User: The target is ubiquitin-related modifier 1.

Target sequence: MSLPVKLEFLTNSCKSGGLDVIFGGERYHKISLESNTDGSPVKLRDLIKYIVDNMIKDEKDINVFLENGTIRPGILTLINDTDWELEGEEEYELEAGDVIAFTSTLHGG

Starting antibody Fv, numbered sequentially along each chain: VH: EVQLLESGPGLVKPSQTLSLTCTVSGGSIIRDLVMLSWIRQHPGKGLEWIGYIFHGEITEYNPSLKSRVAMSVDTSKNQFSLTLSSVTAADTAVYYCAREVLIYPLEIIWGQGTLVTVSS VL: DIQMTQSPSSLSASVGDRVTIACRASQSVSGWLNWYQQKPGKAPKLLIYAASSLQSGVPSRFSGSGSGTDFTLTISSVRPEDFATYFCQQDKSSPWTFGQGTKVDIK

The two are predicted to dock like this:
């Protein structure tokens, strides 16, 4: 079973490029996530792996998105407009049509 | 070149079930991670999304129609179908099928549409 | 349901005019907004997806802008083949909904 999921890569800074830059300048993506082979639910951690493995083209840009194996602290992560902390973070079980937003909260000088 | 063609009866009596089929040529309806949709346009009104079937398995329907709608695929004929039960005159519309492939740059292709009239 | 309201409902333009069509969502759709063109007797044709991304084969005189609730389709210099009805459509949340349409007529 494949899940259709919508992704947003946004920035909260008024200065130069944000997260969308490492994804080719596209802020909005529709993707498909494959079911786990053991039948377990597809989780947000699986989406993060998908993004890293399939959507970040330049390996050096992984550090713009990840830190210590998870989303960088400076990235606000929303699941259907709700902070991922309230939804179980990496353990959140994805549903068809979910909108997952990653907003960089960088401040420039 | 991908093309979609709707087929089905042009006239349906009230309370019966409307059945439409969309035939896709030049593209897959399952293998390419395809979102397949039905949309209708009532005369003098705007467009109304009926629902989608994703990758032949996941369906989502407009809540206003959900109790009366079903969608399915027939991969052997490269077709997908819509059924709408208990029709009334309010279901008279041009019905369109559409295909979206989740490969960027995004492409959405619509069929030419077929008029369905619900009348005694 | 997210209601999509277009303005104006119709407009008249001469060839070469700049045409601007507005679309307002009743709640935020972020950037999940498409623009379609429909000619009489024909199916809608996608022009723009994700608020500002041009579909392949669409002339560069078409552009889209906006996010959240307020969106604009612009035709920088209208051509004879652009006289049609234009629809906005959100695909952020189900049910996906369309604006009522804007008819662009030759003046």
């Amino acid at each position: 079973m494949s899940l259709p999921v919508k992704l947003e890569f946004l920035t909260n800074s008024c200065k130069s490029g944000g997260l969308d830059v490492i994804f080719g300048g596209e802020r909005y993506h529709k993707i498909s996530l494959e079911s786990n082979t053991d039948g377990s639910p597809v989780k947000l951690r699986d989406l993060i792996k998908y993004i890293v493995d399939n959507m970040i083209k330049d390996e050096k840009d992984i550090n713009v998105f990840l830190e210590n194996g998870t989303i960088r602290p400076g990235i606000l992560t929303l699941i259907n407009d709700t902070d991922w902390e309230l939804e179980g973070e990496e353990e959140y079980e994805l549903e068809a049509g979910d909108v997952i937003a990653f907003t960089s909260t960088l401040h420039g000088g | 070149e991908v093309q979609l063609l709707e087929s089905g009866p042009g006239l349906v009596k009230p309370s019966q079930t409307l059945s439409l089929t969309c035939t896709v040529s030049g593209g897959s309806i399952i293998r390419d991670l395809v979102m397949l949709s039905w949309i209708r346009q009532h005369p003098g009104k705007g467009l109304e999304w009926i629902g989608y079937i994703f990758h032949g398995e996941i369906t989502e329907y407009n809540p206003s129609l959900k109790s009366r709608v079903a969608m399915s695929v027939d991969t052997s004929k490269n077709q997908f179908s819509l059924t709408l039960s208990s029709v009334t005159a309010a279901d008279t519309a041009v019905y369109y099928c559409a295909r979206e492939v989740l490969i960027y740059p995004l492409e959405i292709i619509w069929g030419q549409g077929t008029l369905v009239t619900v009348s005694s | 349901d997210i209601q999509m309201t277009q303005s104006p409902s119709s407009l008249s333009a001469s060839v070469g005019d700049r045409v601007t069509i507005a679309c307002r969502a009743s709640q935020s759709v972020s950037g999940w907004l498409n623009w379609y063109q429909q000619k009489p007797g024909k199916a809608p044709k996608l022009l723009i997806y994700a608020a500002s991304s041009l579909q392949s084969g669409v002339p560069s005189r078409f552009s889209g802008s906006g996010s959240g609730t307020d969106f604009t389709l612009t035709i920088s210099s209208v051509r004879p083949e652009d006289f049609a009805t234009y629809f906005c459509q959100q695909d952020k949340s189900s049910p996906w909904t369309f604006g009522q349409g804007t008819k662009v007529d030759i003046k």

Model: Every structure and change in binding described here is predicted rather than measured.

User: The first candidate changes heavy-chain leucine 33 to histidine, phenylalanine 54 to isoleucine and histidine 55 to lysine. Leu33 rests against target Ser32, Phe54 covers target Ser2, Leu3, Pro4 and Ser32, and His55 hydrogen-bonds to target Ser2. True or false: these substitutions strengthen binding.

Model: False; predicted binding gets weaker, so the starting design remains the parent. Ile54 reaches only target Pro4, Lys55 has no stable partner, and His33 just grazes target Ser32. Reduced coverage of the target's N-terminal strand may contribute, though no single substitution can be blamed.

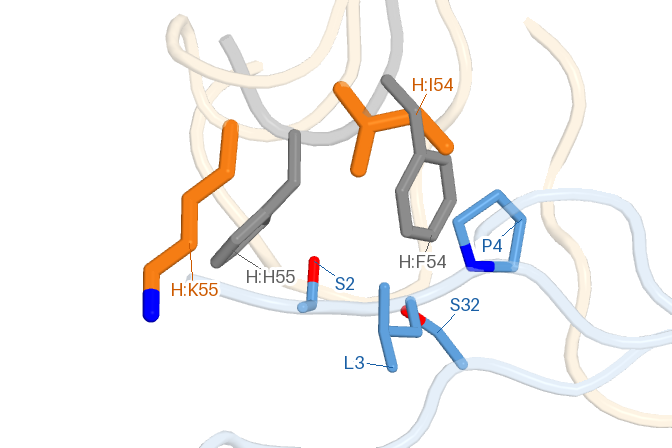
Heavy-chain phenylalanine 54 to isoleucine and histidine 55 to lysine near target Ser2 and Pro4, with old side chains gray, new ones orange and target residues blue. Throughout, dashed lines are the polar contacts of just the one model drawn; some don't hold up in repeat predictions, and the text doesn't count them.

User: Take light-chain glycine 31 to tyrosine, aspartate 91 to glutamate and lysine 92 to tyrosine. The Gly31 backbone hydrogen-bonds to target Tyr28, while Asp91 and Lys92 form salt bridges with target Lys30 and Asp81, respectively. Is this likely to strengthen binding?

Model: No, it is predicted to weaken it greatly. No reliable bound arrangement emerges, so the new contacts are unknown. Added bulk and disturbed charge pairing are both plausible causes.

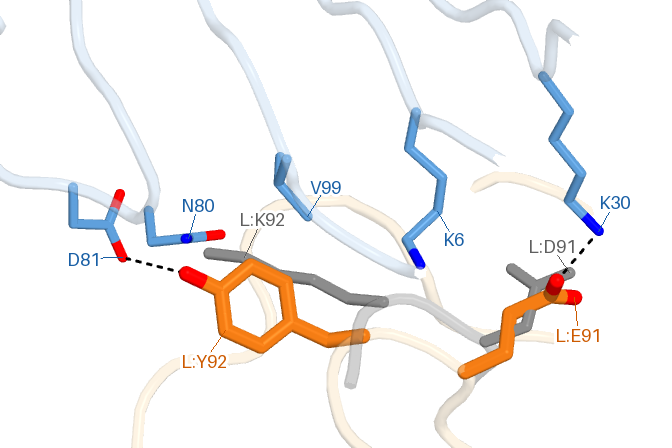
Light-chain lysine 92 to tyrosine and aspartate 91 to glutamate, near target Lys6, Lys30 and Asp81.

User: Consider heavy-chain tyrosine 104 to lysine, with light-chain glycine 31 to leucine and alanine 50 to glycine. Tyr104 lies against target His29 and hydrogen-bonds to the target Lys30 backbone; the other two contact target Tyr28. Would you keep this candidate or drop it?

Model: Drop it; modelled binding suffers badly. The antibody cannot be placed with confidence. Lysine may be unwelcome near target Lys30, and leucine may not fit where glycine does.

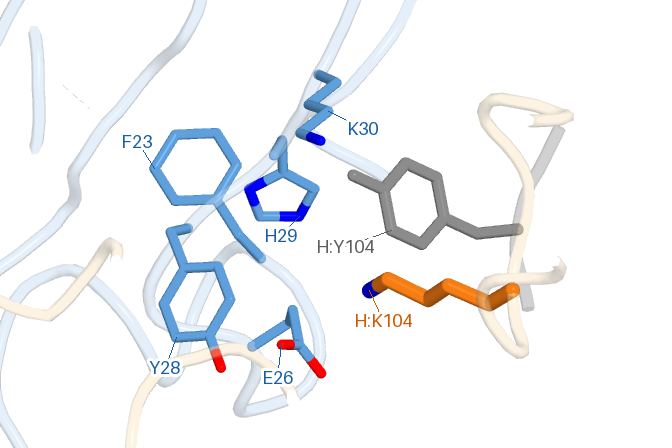
Heavy-chain tyrosine 104 to lysine, near target Tyr28, His29 and Lys30.

User: Next come heavy-chain histidine 55 to aspartate and light-chain lysine 92 to arginine. His55 hydrogen-bonds to target Ser2, and Lys92 pairs with target Asp81. Label this as gain, loss or neutral.

Model: A predicted gain, and this becomes the parent. Arg92 bridges both Glu8 and Asp81 of the target and leans on its Val99. Asp55 only brushes target Ser2, and light-chain Ala50 loosens from target Tyr28. Arginine's broad guanidinium group can serve two carboxylates, which may explain the gain, but the two substitutions are not separated here.

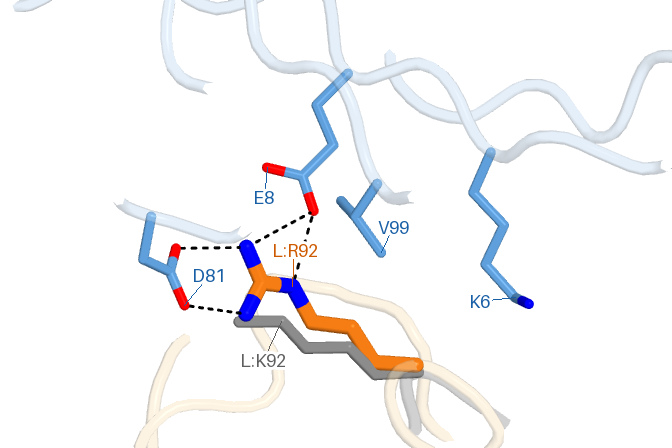
Light-chain lysine 92 to arginine, near target Glu8, Asp81 and Val99.

User: Heavy-chain Ile30 has no lasting contact with the target. Determine whether binding rises after changing isoleucine 30 to threonine.

Model: Yes, computed binding rises, and Thr30 is carried forward. It makes no lasting contact either, so the contacts do not explain the improvement.

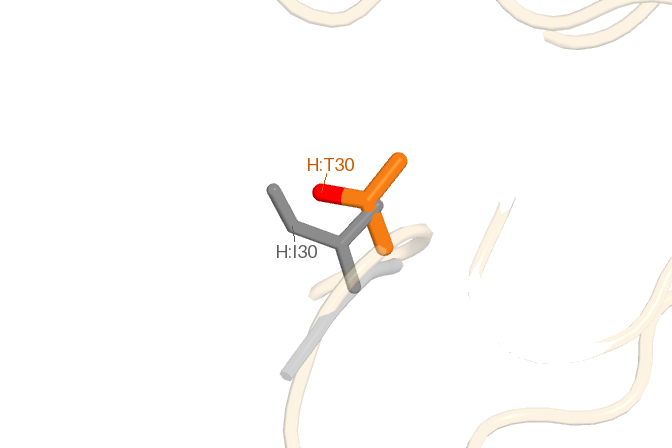
Heavy-chain isoleucine 30 to threonine, with no target residue close enough to draw.

User: Now change heavy-chain aspartate 32 to serine and phenylalanine 54 to asparagine. Asp32 has no stable partner, while Phe54 covers target Ser2, Pro4 and Ser32. Classify this as affinity-enhancing, affinity-reducing or neutral.

Model: Strongly affinity-reducing in the prediction, so the parent stays. Asn54 hydrogen-bonds to the target Ser2 backbone, and the new serine's backbone bonds to target Ser32. Other contacts shift, with heavy-chain Tyr104 and Leu106 no longer packing against target Lys30. The new polar contacts probably cannot replace an aromatic ring lying over target Pro4.

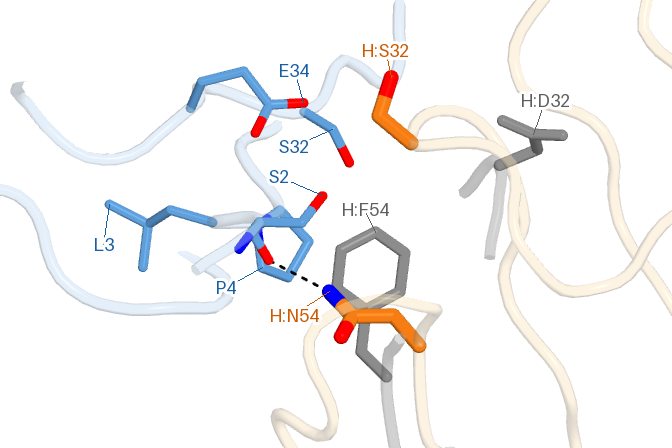
Heavy-chain phenylalanine 54 to asparagine and aspartate 32 to serine, near target Ser2, Pro4 and Ser32.

User: Light-chain Asp91 forms a salt bridge with target Lys30, and its backbone hydrogen-bonds to target Lys6. True or false: aspartate 91 to asparagine strengthens binding.

Model: False; predicted binding gets far weaker, and no dependable complex emerges. Asparagine has nearly the same shape without the charge, which suggests that pairing with target Lys30 anchors the interface.

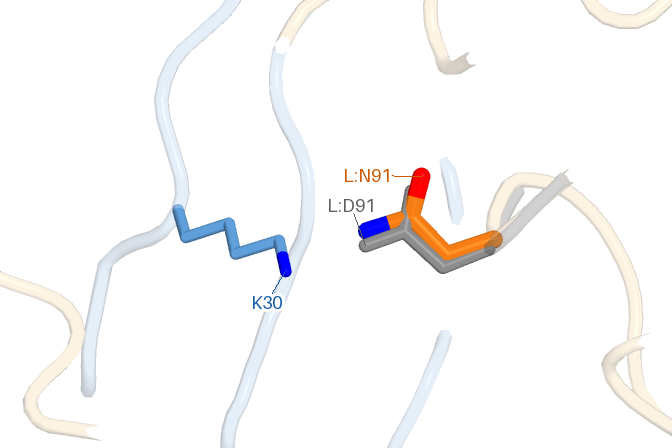
Light-chain aspartate 91 to asparagine, overlaid on the parent's pose beside target Lys30.

User: Try heavy-chain aspartate 55 to proline and leucine 106 to valine, with light-chain arginine 92 to lysine. In this parent, Asp55 hydrogen-bonds to target Ser2, Leu106 touches target Lys30, and Arg92 engages target Glu8, Asp81 and Val99. Is stronger binding likely?

Model: No, much weaker binding is expected. Lys92 keeps only the bridge to target Asp81, Pro55 scarcely reaches target Ser2, and Val106 loses contact. Heavy-chain Met35 also comes off target Pro4. These losses across both chains probably add up.

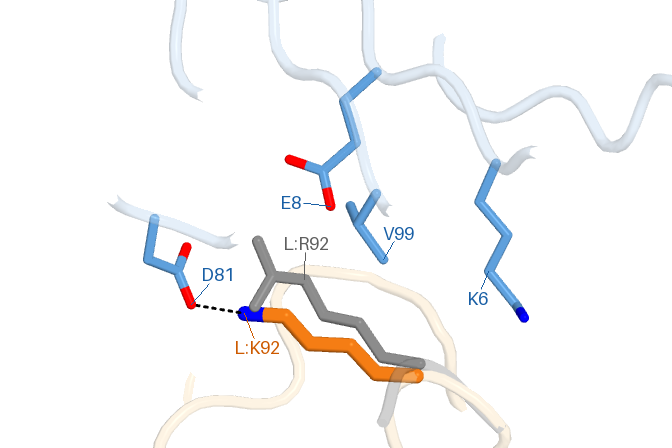
Light-chain arginine 92 to lysine, near target Glu8, Asp81 and Val99.

User: Heavy-chain isoleucine 29 to valine alters a residue with no regular target contact. Would you keep it or drop it?

Model: Either way; predicted binding hardly shifts, and the parent retains isoleucine. Valine also stays clear of the target, so one methyl group apparently matters little here.

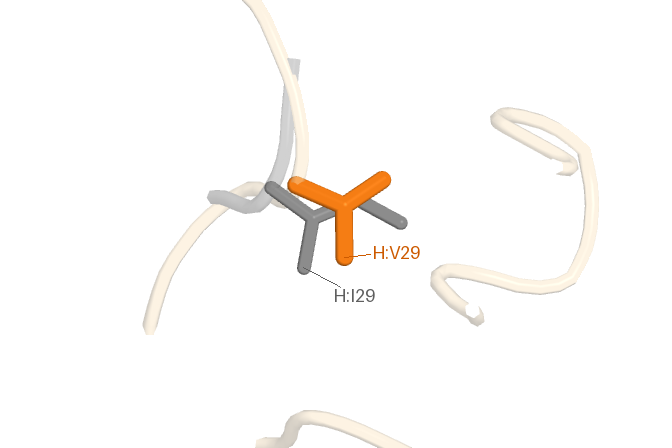
Heavy-chain isoleucine 29 to valine, with no target residue near enough to show.

User: Light-chain Ala50 only grazes target Tyr28. Label alanine 50 to arginine as gain, loss or neutral.

Model: A predicted loss, so alanine stays. Arg50 forms a salt bridge with target Glu26, lies against target Tyr28 and hydrogen-bonds to its backbone. However, heavy-chain Tyr104 and Leu106 lose their hold on target Lys30. Making room for the long side chain may shift the interface at a cost that outweighs the new bonds.

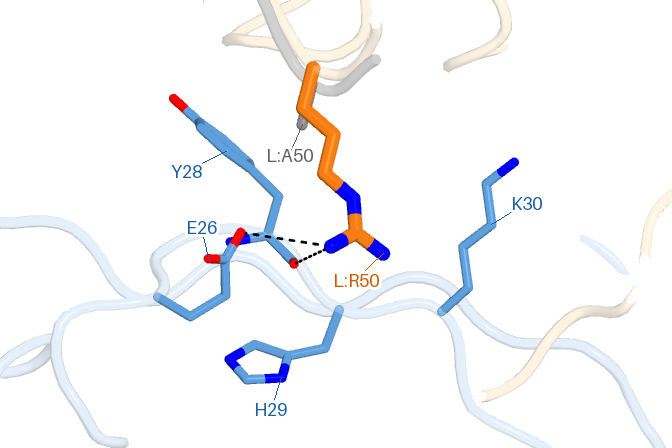
Light-chain alanine 50 to arginine, near target Glu26, Tyr28 and Lys30.

User: Consider heavy-chain leucine 33 to aspartate, isoleucine 58 to leucine and tyrosine 104 to glutamine. Leu33 brushes target Ser32, Ile58 touches target Met1, and Tyr104 rests on target His29 and Lys30, bonding to the latter's backbone. Is this affinity-enhancing, affinity-reducing or neutral?

Model: Affinity-enhancing as modelled, and all three substitutions enter the parent. Leu58 reaches target Pro4 and Ala96 as well as Met1, and heavy-chain Phe54 trades target Ser32 for Leu3. Asp33 and Gln104 make only glancing contacts. Heavy-chain Asp32 gains a backbone hydrogen bond to target Ser32, but approaches the like-charged target Glu34. Better hydrophobic packing around target Pro4 may outweigh the lost tyrosine contacts, though the credit belongs to the set.

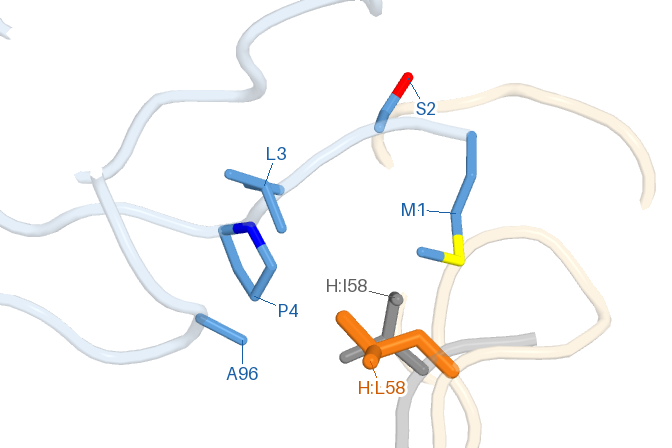
Heavy-chain isoleucine 58 to leucine, near target Met1, Pro4 and Ala96.

User: Pair heavy-chain aspartate 32 to serine with light-chain serine 94 to threonine. Asp32 bonds to target Ser32 and sits near target Glu34, while Ser94 has no stable partner. True or false: this strengthens binding.

Model: False; computed binding is essentially unchanged, and the parent stands. The new serine keeps the backbone bond without the repulsion, and Thr94 finds no partner. Light-chain Gly31 loses its bond to target Tyr28 and light-chain Arg92 its bridge to target Glu8, possibly offsetting any benefit.

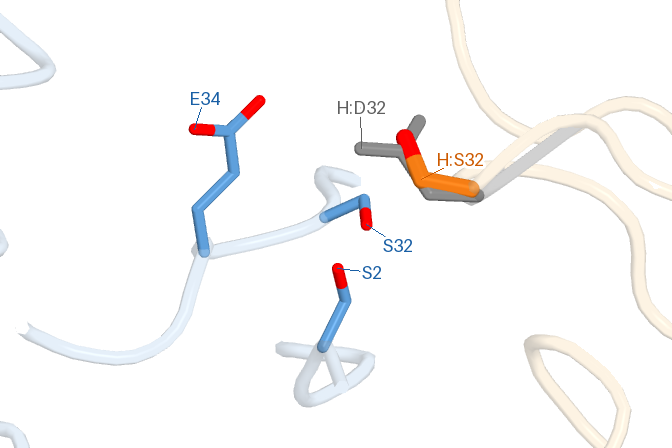
Heavy-chain aspartate 32 to serine, near target Ser2, Ser32 and Glu34.

User: Light-chain Trp96 makes no consistent target contact. Is tryptophan 96 to tyrosine likely to strengthen binding?

Model: No, it is predicted to be neutral, so tryptophan stays. Tyr96 adds a hydrogen bond to target Lys6, but this may merely replace bonds that both groups make with water.

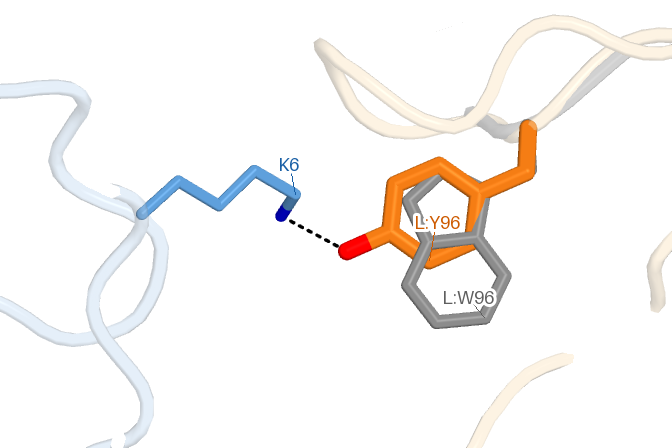
Light-chain tryptophan 96 to tyrosine, beside target Lys6.

User: Light-chain Ser53 just reaches target Glu26. Would you keep serine 53 to asparagine or drop it?

Model: Either way; modelled binding stays about level, and the parent keeps serine. The longer Asn53 hydrogen-bonds to target Glu26, but a bond to a possibly mobile, water-exposed loop may be worth little.

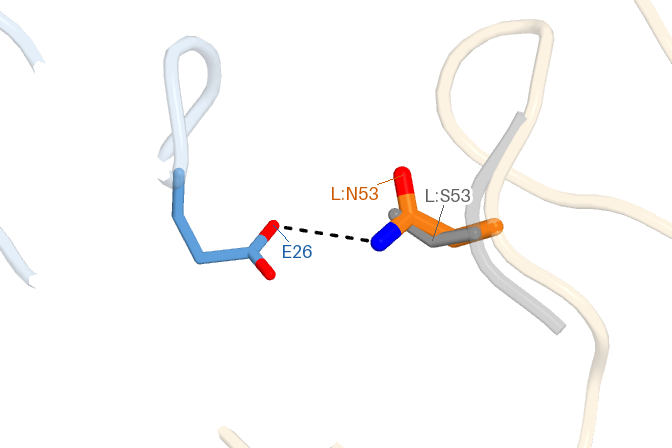
Light-chain serine 53 to asparagine, beside target Glu26.

User: Light-chain Asp91 still holds target Lys30 by charge and target Lys6 through its backbone. Label aspartate 91 to phenylalanine as gain, loss or neutral.

Model: A large predicted loss, with no trustworthy bound structure. Phenylalanine removes the charge and adds bulk. Together with the asparagine and glutamate candidates, this suggests a need for a short acidic side chain, although glutamate appears only alongside other substitutions.

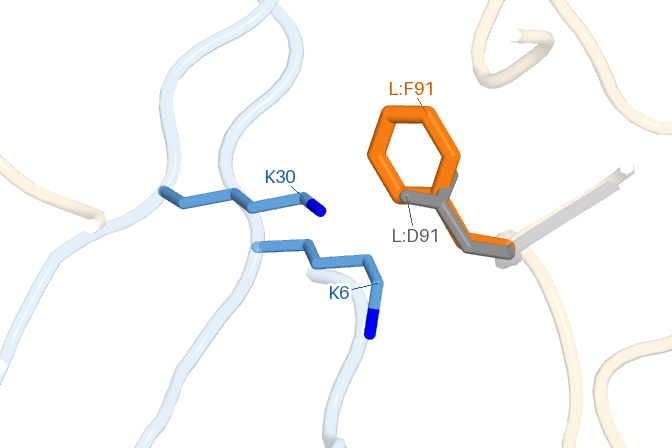
Light-chain aspartate 91 to phenylalanine, overlaid on the parent's pose near target Lys6 and Lys30.

User: Take heavy-chain aspartate 32 to serine alone. Asp32 has its backbone bond to target Ser32 and its charge near target Glu34. Determine whether binding rises.

Model: No, predicted binding stays flat, and the parent is unchanged. Serine preserves the backbone bond and hydrogen-bonds to target Glu34. The apparent repulsion therefore seems to cost little, perhaps because solvent screens it.

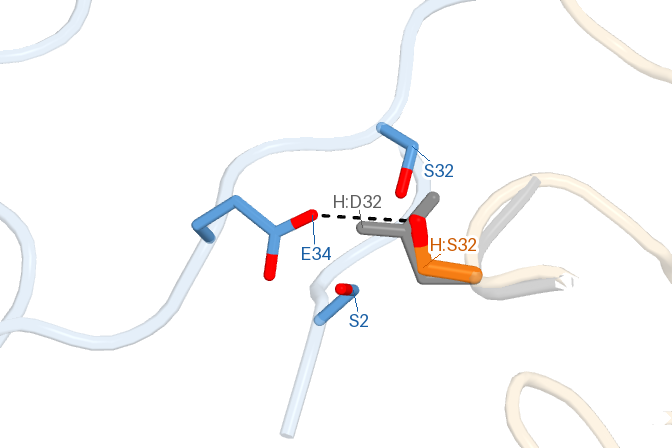
Heavy-chain aspartate 32 to serine, beside target Ser32 and Glu34.

User: Combine heavy-chain glutamate 60 to alanine and isoleucine 103 to arginine with light-chain serine 94 to threonine. Ile103 lightly touches target Lys30, Ile31, Ser32 and Tyr50; the others have no stable contacts. How would you classify the effect on affinity?

Model: Strongly affinity-reducing by prediction, so the parent stays. No convincing placement on the target emerges. Arginine may force bulk and positive charge against target Lys30, but its effect is not isolated.

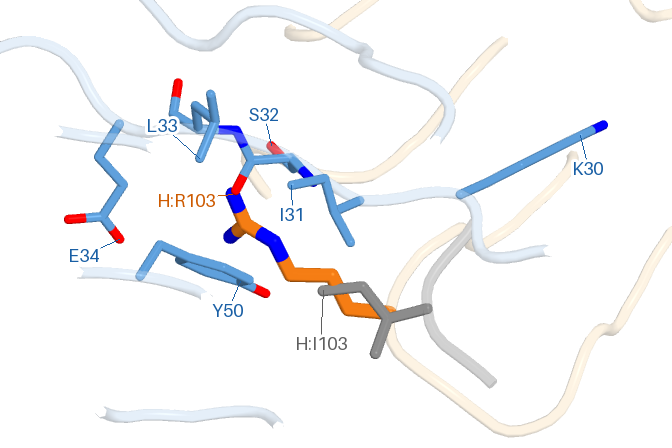
Heavy-chain isoleucine 103 to arginine, overlaid on the parent's pose near target Lys30, Ile31, Ser32 and Tyr50.

User: Which design is best overall?

Model: The current parent, which has a confidently modelled interface and is predicted to bind far better than the start. It carries heavy-chain Thr30, Asp33, Asp55, Leu58 and Gln104, plus light-chain Arg92.

Its sequence: VH: EVQLLESGPGLVKPSQTLSLTCTVSGGSITRDDVMLSWIRQHPGKGLEWIGYIFDGELTEYNPSLKSRVAMSVDTSKNQFSLTLSSVTAADTAVYYCAREVLIQPLEIIWGQGTLVTVSS VL: DIQMTQSPSSLSASVGDRVTIACRASQSVSGWLNWYQQKPGKAPKLLIYAASSLQSGVPSRFSGSGSGTDFTLTISSVRPEDFATYFCQQDRSSPWTFGQGTKVDIK

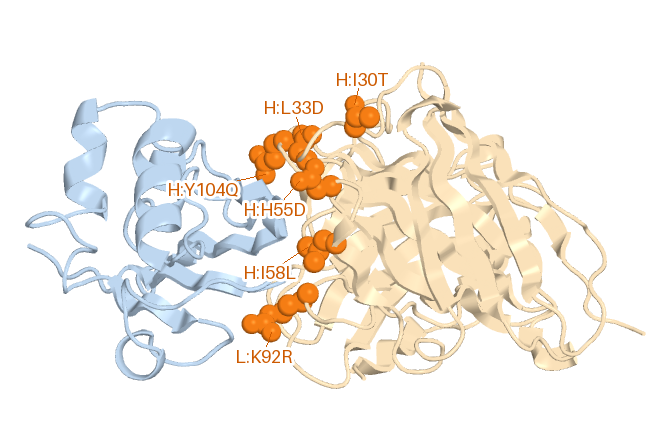
The whole final complex, with the target pale blue, the antibody pale orange and side chains that differ from the start as orange spheres.

User: What does this target want from a binder?

Model: The predictions favor acidic partners for target Lys30, supplied by light-chain Asp91 and heavy-chain Glu100, with the clearest evidence for Asp91. Nearby, aromatic light-chain Trp32 spans target Lys6, Glu8 and Tyr28 through Lys30, though no candidate varies it. Arginine appears preferable at light-chain 92, where it bridges target Glu8 and Asp81.

Around target Met1 to Pro4, they favor a hydrophobic cover from heavy-chain Met35, Phe54, Leu58 and Leu102, with heavy-chain Asp55 hydrogen-bonding to target Ser2.

They argue against removing the charge at light-chain 91 or putting arginine at light-chain 50. Less directly, combined substitutions warn against losing the ring at heavy-chain 54, enlarging light-chain Gly31 or adding positive charge at heavy-chain 103 or 104. Extra peripheral hydrogen bonds bring little predicted benefit, so the central charge pairs and hydrophobic packing come first.